# Mutating a minibinder against a cyanobacterial FHA domain

The target is an FHA domain-containing protein from Cyanophyceae, possibly a single domain of it: MVSAAPPTPNPIPELSRPPASRPPMPAGATQIQLAVARLLHERTNTIVDLPTNLNLVHIGKPNDRIPPDIDVSGFPDSDVVSRVHADIRIDPDGYYLEDTGSANGTYVNSQPLRPGDRYRLRAGDRIALGKEDKVSFIFQPG

The starting design is a helical minibinder of 66 residues: SEREYREFRRDFLEYPDIRRYFLIMYRRDMPDPESLRRLEEAEGDEEALIRLLYEFYLEQRRKRRQ

The site spans target strands, which carry L56, H58, D87, R89 and E98, and neighboring loops, which include D64 to I66, S82 to V84 and T100 to A103. The binder lays helix 2 across this surface, while helices 1 and 4 both reach target R65. All structures and binding effects described here are computed, and none has been measured.

Each mutant is built on the parent, meaning the best design so far, and is compared with it.

## F22W + I24L

Both positions lie in binder helix 2. F22 packs against target I66, while I24 only grazes target T100, G101, P115 and G116.

Carrying F22W + I24L, the modelled complex appears far less stable than the parent's. No reliable pose emerges. Tryptophan may be too large for the space beside I66, or leucine's different branching may fit poorly, but the effects cannot be separated. The parent stays.

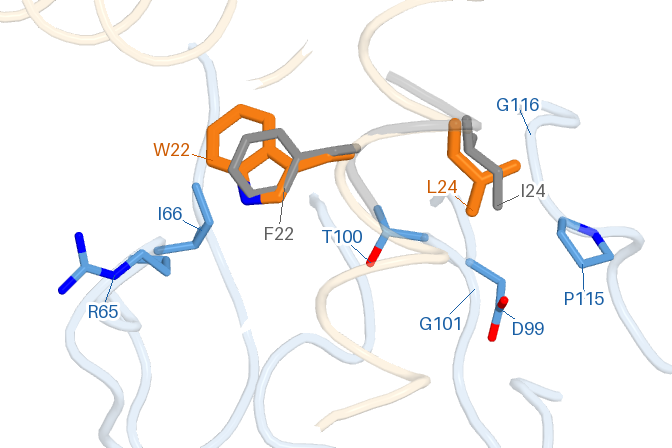
F22W + I24L laid onto the parent's pose near target I66, T100, G101 and P115, with old side chains gray, new ones orange and target residues blue. The close-ups each come from a single predicted structure, whose polar contacts are dashed; the text counts only contacts that most of the models share.

## R20Y

Binder R20, in helix 2, rests on target G101 and hydrogen bonds to its backbone.

When R20Y is introduced, predicted binding is weakened, and the mutant cannot be placed with confidence. A long, flexible arginine can deliver a hydrogen bond donor to an exposed backbone, and a rigid tyrosine probably cannot reach the same spot. R20 is kept.

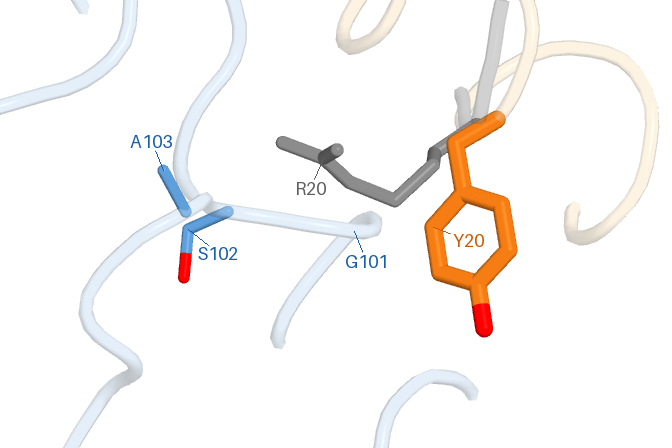
R20Y beside target G101, S102 and A103.

## F8Q

F8, in binder helix 1, makes only glancing contact with target R65.

The predicted outcome for F8Q is a large loss of affinity, with no dependable pose. So light a contact hardly explains this. The ring may help hold the binder's helices together, a job that polar glutamine would do poorly. F8 stays.

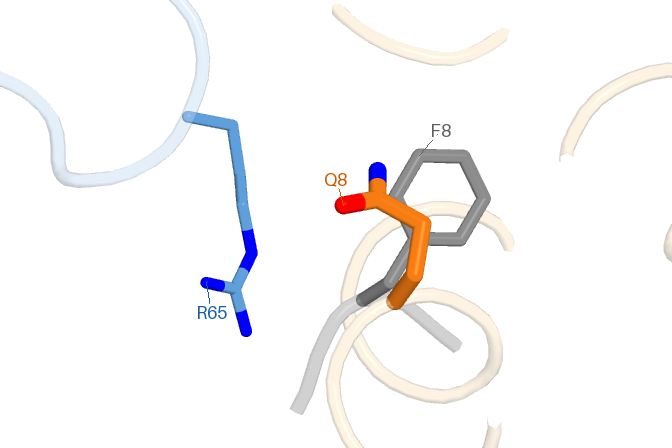
F8Q next to target R65.

## F8Y + F22E

This mutant adds a hydroxyl to binder F8, at the edge of target R65, and puts an acid in place of binder F22, which lies against target I66.

With both mutations, the complex is predicted to be much less stable, and its arrangement is uncertain. A carboxylate is a poor partner for isoleucine, making F22E a plausible cause, although the hydroxyl at position 8 could also be costly. Neither is adopted.

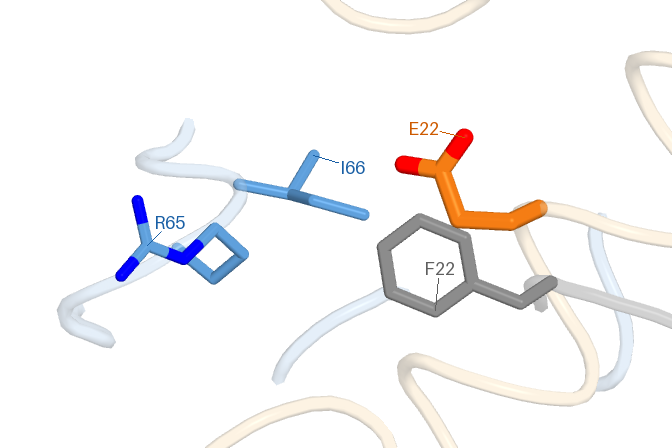
F22E with target R65 and I66.

## R28E

Binder R28, in helix 2, packs against target E98 and forms a salt bridge with it, but also sits near the positive charge of target R89.

Introducing R28E improves predicted binding. E28 forms salt bridges with target R89 and R118, at the price of lying close to E98. The arginines appear to outweigh the acid at this spot, so a negative side chain suits it better. This mutant becomes the parent.

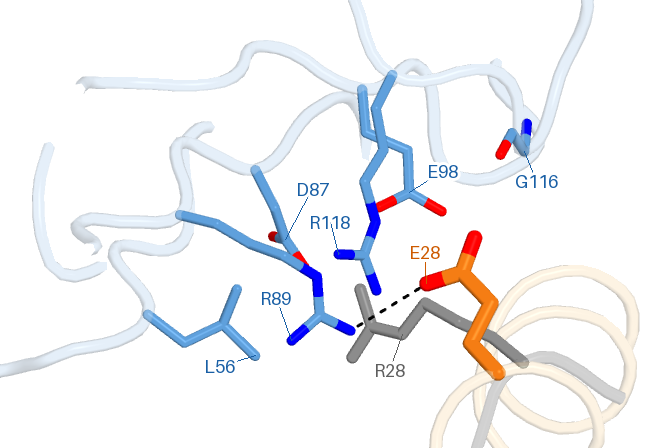
R28E among target R89, E98 and R118.

## D11Y + I24K

D11, in binder helix 1, packs on target R65 and pairs with its charge, despite the nearby target D64. In the current parent, binder I24 lies against target T100 and P115.

For D11Y + I24K, the prediction is a steep drop in affinity, without a trustworthy pose. The mutant gives up a salt bridge and also puts a charge against a largely nonpolar patch. Either could be responsible, and both are dropped.

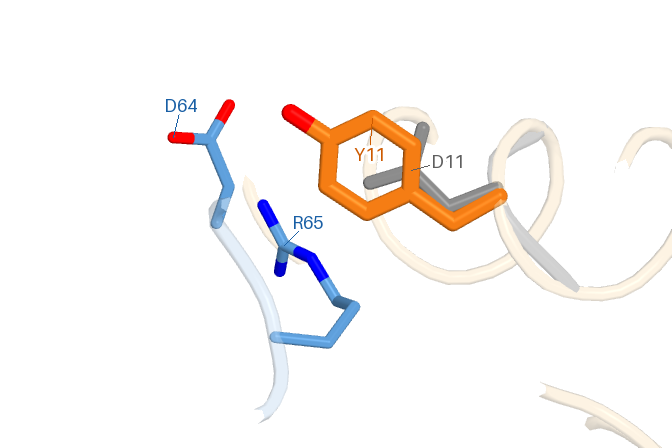
D11Y laid onto the parent's pose, with target D64 and R65.

## M25Y + D29W

In binder helix 2, M25 brushes target L56, D87, R89, E98 and T100, and D29 makes a salt bridge with target R89.

Carrying M25Y + D29W, the modelled complex looks far less stable and has no well-defined pose. Bulky aromatics probably fit badly on this highly charged stretch of strands, and tryptophan cannot replace the salt bridge. The share of each mutation is unknown, and the parent is unchanged.

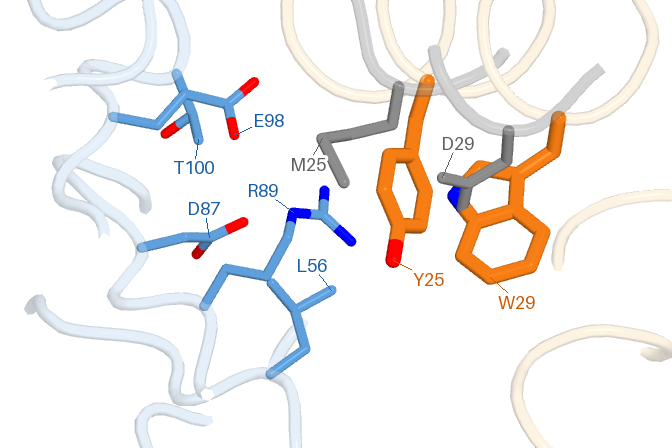
M25Y + D29W facing target L56, D87, R89, E98 and T100.

## D11F

Here binder D11, the salt bridge partner of target R65 and a neighbor of target D64, is changed alone.

When D11F is introduced, predicted binding is greatly weakened, and no convincing pose is found. Phenylalanine removes the repulsion from D64 and could in principle stack on arginine, but this apparently does not make up for the lost charge pair. The result fits the earlier mutant containing D11Y, and D11 stays.

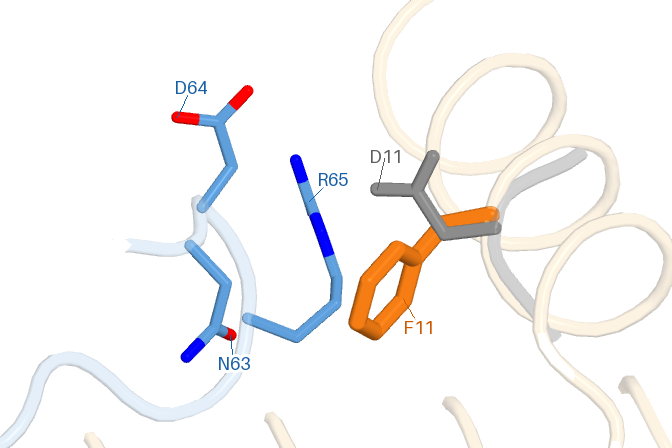
D11F laid onto the parent's pose, near target N63, D64 and R65.

## M25R

Binder M25 sits within reach of target L56 and the acids D87 and E98, yet touches them only lightly.

The predicted outcome for M25R is a gain of affinity. R25 packs on target L56 and forms salt bridges with D87 and E98, although target R89 is close. Arginine seems to keep the long, flexible reach of methionine while adding a charge that the acids can use, which the earlier tyrosine lacked. M25R joins R28E in the parent.

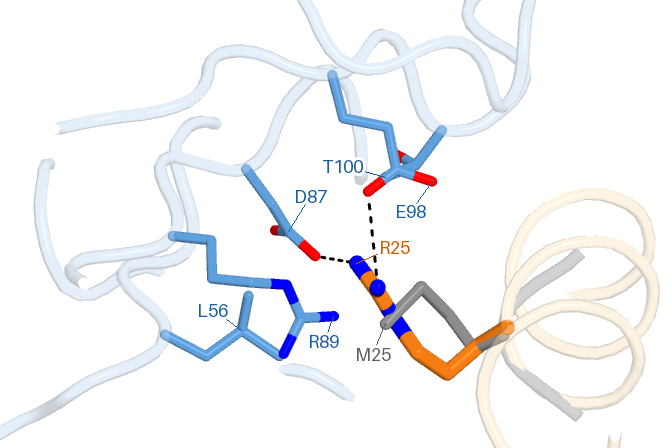
M25R with target L56, D87, R89, E98 and T100.

## E4I + F22Y

E4, early in binder helix 1, just reaches target R65. Binder F22 packs against target I66.

With E4I + F22Y, the complex is predicted to be much less stable. I4 has no lasting target contact, and Y22 only skims I66. Elsewhere, binder Y15 gains packing on target R65, Y21 a hydrogen bond to target D87, and E28 a backbone hydrogen bond with target R118. Binder D17 loses its hydrogen bonds to the backbone of target R83 and V84, and D11 no longer sits close to target D64.

Looser packing on I66 and less negative charge near R65 are both plausible causes. The parent stays.

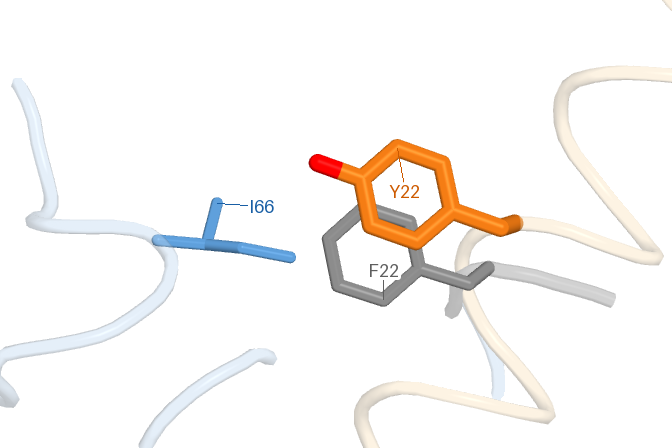
F22Y beside target I66.

## E7Q

In this parent, E7 of binder helix 1 forms a salt bridge with target R65.

Introducing E7Q sharply weakens predicted binding. Q7 makes no steady contact with the target. The shifts at binder D11, D17 and Y21 recur, and binder R64 gains packing on target L56. Since glutamine is about the size of glutamate, the missing charge is the likely cause. E7 is retained.

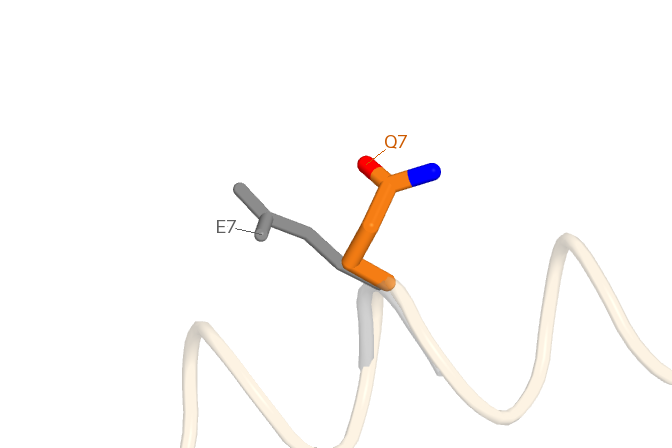
E7Q with the old binder laid onto the new pose, and no target residue near enough to draw.

## E7V + R25K

Binder E7 pairs with target R65, while binder R25 lies on target L56 and bridges target D87 and E98.

For E7V + R25K, a large loss of affinity is predicted. K25 reproduces the contacts of arginine, but V7 loses hold of the target. Binder D11, D17 and Y21 shift as before, Y15 packs on target R65, and E28 packs on target E98. Given the E7Q result, losing the acid is the likelier cause, though lysine is not tested alone. Neither mutation is kept.

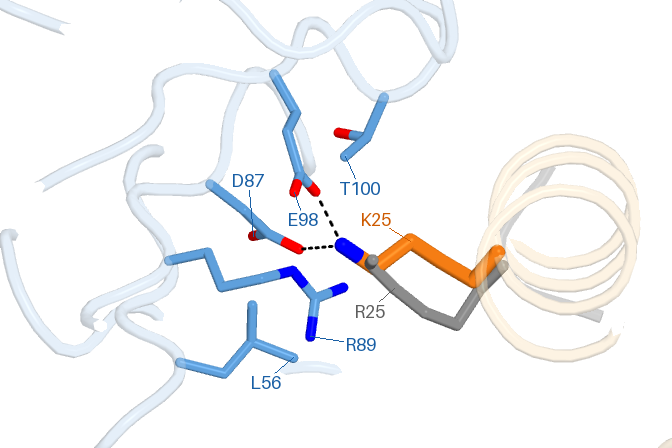
R25K with target L56, D87, R89, E98 and T100.

## I18F

I18, in binder helix 2, packs against target R65 and I66.

Carrying I18F, the modelled complex appears less stable than the parent's. F18 packs on target N63 and R65 and no longer on I66. Binder D17 trades its hydrogen bonds to the backbone of target R83 and V84 for packing on V84, and binder Y21 loses contact with target H58. The larger ring seems to turn away from the space isoleucine fills and to disturb its neighbors. I18 stays.

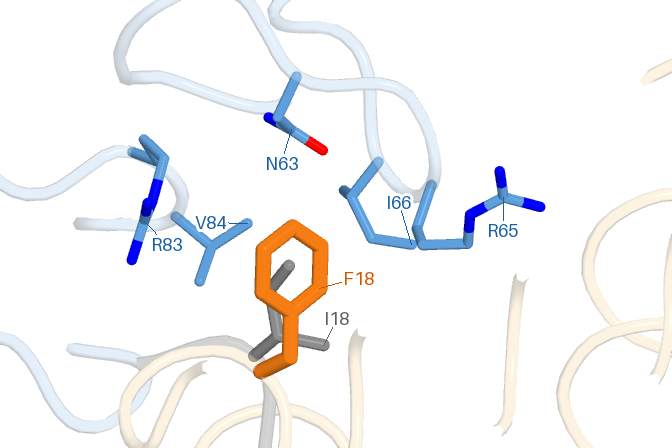
I18F among target N63, R65, I66, R83 and V84.

## D17E + D29E

Both acids belong to binder helix 2. D17 packs on target S82, forms a salt bridge with R83 and hydrogen bonds to the backbone of R83 and V84. D29 pairs with target R89.

When D17E + D29E is introduced, predicted binding is improved. E17 keeps the S82 packing and the R83 salt bridge but loses the backbone hydrogen bonds, and E29 still pairs with R89. The contacts do not explain the gain. Glutamate's longer reach or its greater preference for helices may help, but neither mutation can be credited alone. Both enter the parent.

Those backbone hydrogen bonds thus look dispensable, so their loss may not be what hurt the earlier mutants.

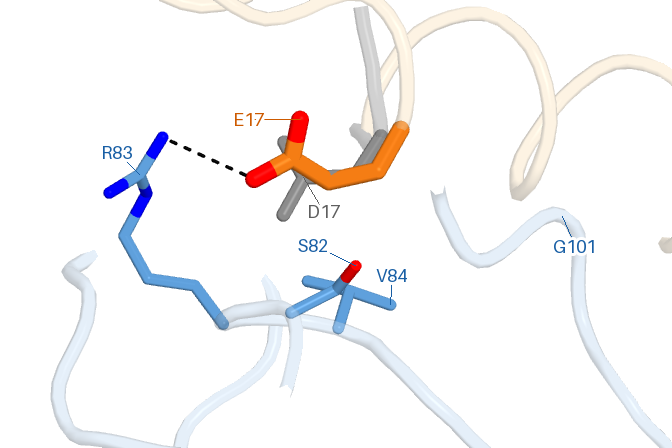
D17E near target S82, R83, V84 and G101.

## K63R

K63, in binder helix 4, has no persistent contact with the target.

The predicted outcome for K63R is essentially no change in affinity. R63 also stays clear of the target, and an exchange of basic residues away from the interface would be expected to matter little. The parent is retained.

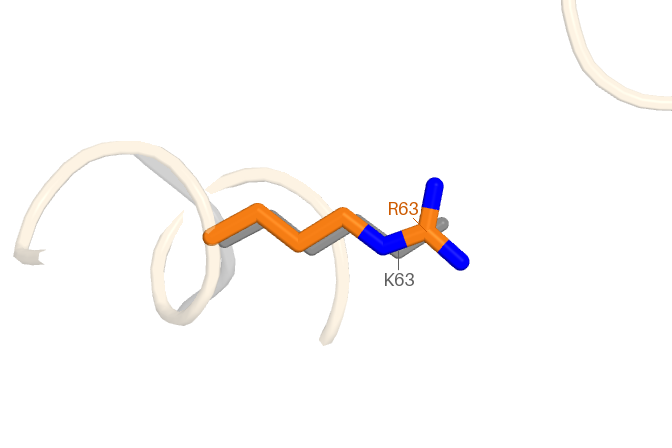
K63R, with no target residue close enough to be shown.

## R61I

Binder R61, also in helix 4, makes no steady contact with the target.

Carrying R61I, the modelled complex appears about as stable as the parent's. I61 gains no contact, which suggests that this position contributes little through either charge or shape. The mutation is not carried forward.

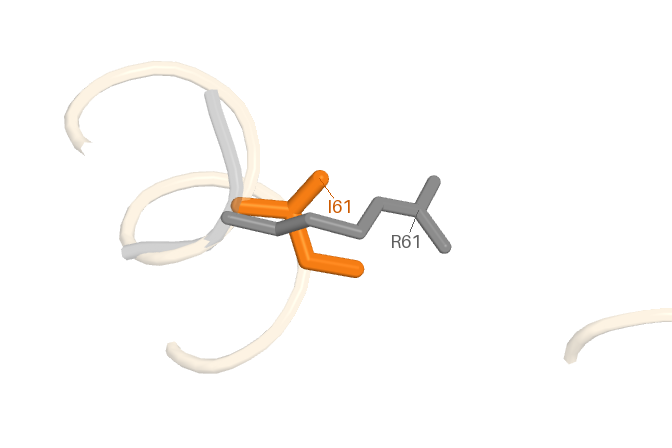
R61I, with no target residue within drawing range.

## The final design

The best design carries D17E + M25R + R28E + D29E: SEREYREFRRDFLEYPEIRRYFLIRYREEMPDPESLRRLEEAEGDEEALIRLLYEFYLEQRRKRRQ

It is predicted to bind far better than the starting design, and its interface is modelled with confidence.

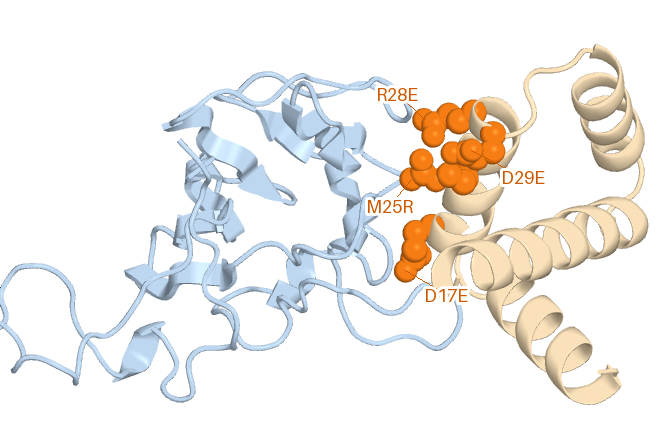
The whole final complex, with the target pale blue, the binder pale orange and side chains that differ from the start as orange spheres.

## What this target wants from a binder

The predictions favor charges matched position by position along binder helix 2. Position 25 suits a long, basic side chain that reaches target D87 and E98, while 28 and 29 suit acids facing target R89. An acid at 17 pairs with target R83, and glutamate at both 17 and 29 is preferred to aspartate at both.

Around target R65, the predictions favor acids at binder positions 7 and 11, although the E7 salt bridge is not evident in the final model. They also favor F8 and the compact I18 there, and R20 against the backbone of target G101.

Binder F22 on target I66 and I24 on target T100 and P115 supply nonpolar packing. Both look worth keeping, though they were only changed alongside other residues. Other final contacts were never varied: binder Y15 on target R83, Y21 on target I66, V84 and T100, Y57 on target R65, and R64 with target L54, L56, H58 and D69.

The changes to avoid, by these predictions, are neutralizing the acids near target R65, replacing F8 with a polar residue, and putting aromatic rings at binder positions 11, 18 or 20, or at 25 and 29 together. Binder positions 61 and 63 tolerate the substitutions tried, with no predicted gain.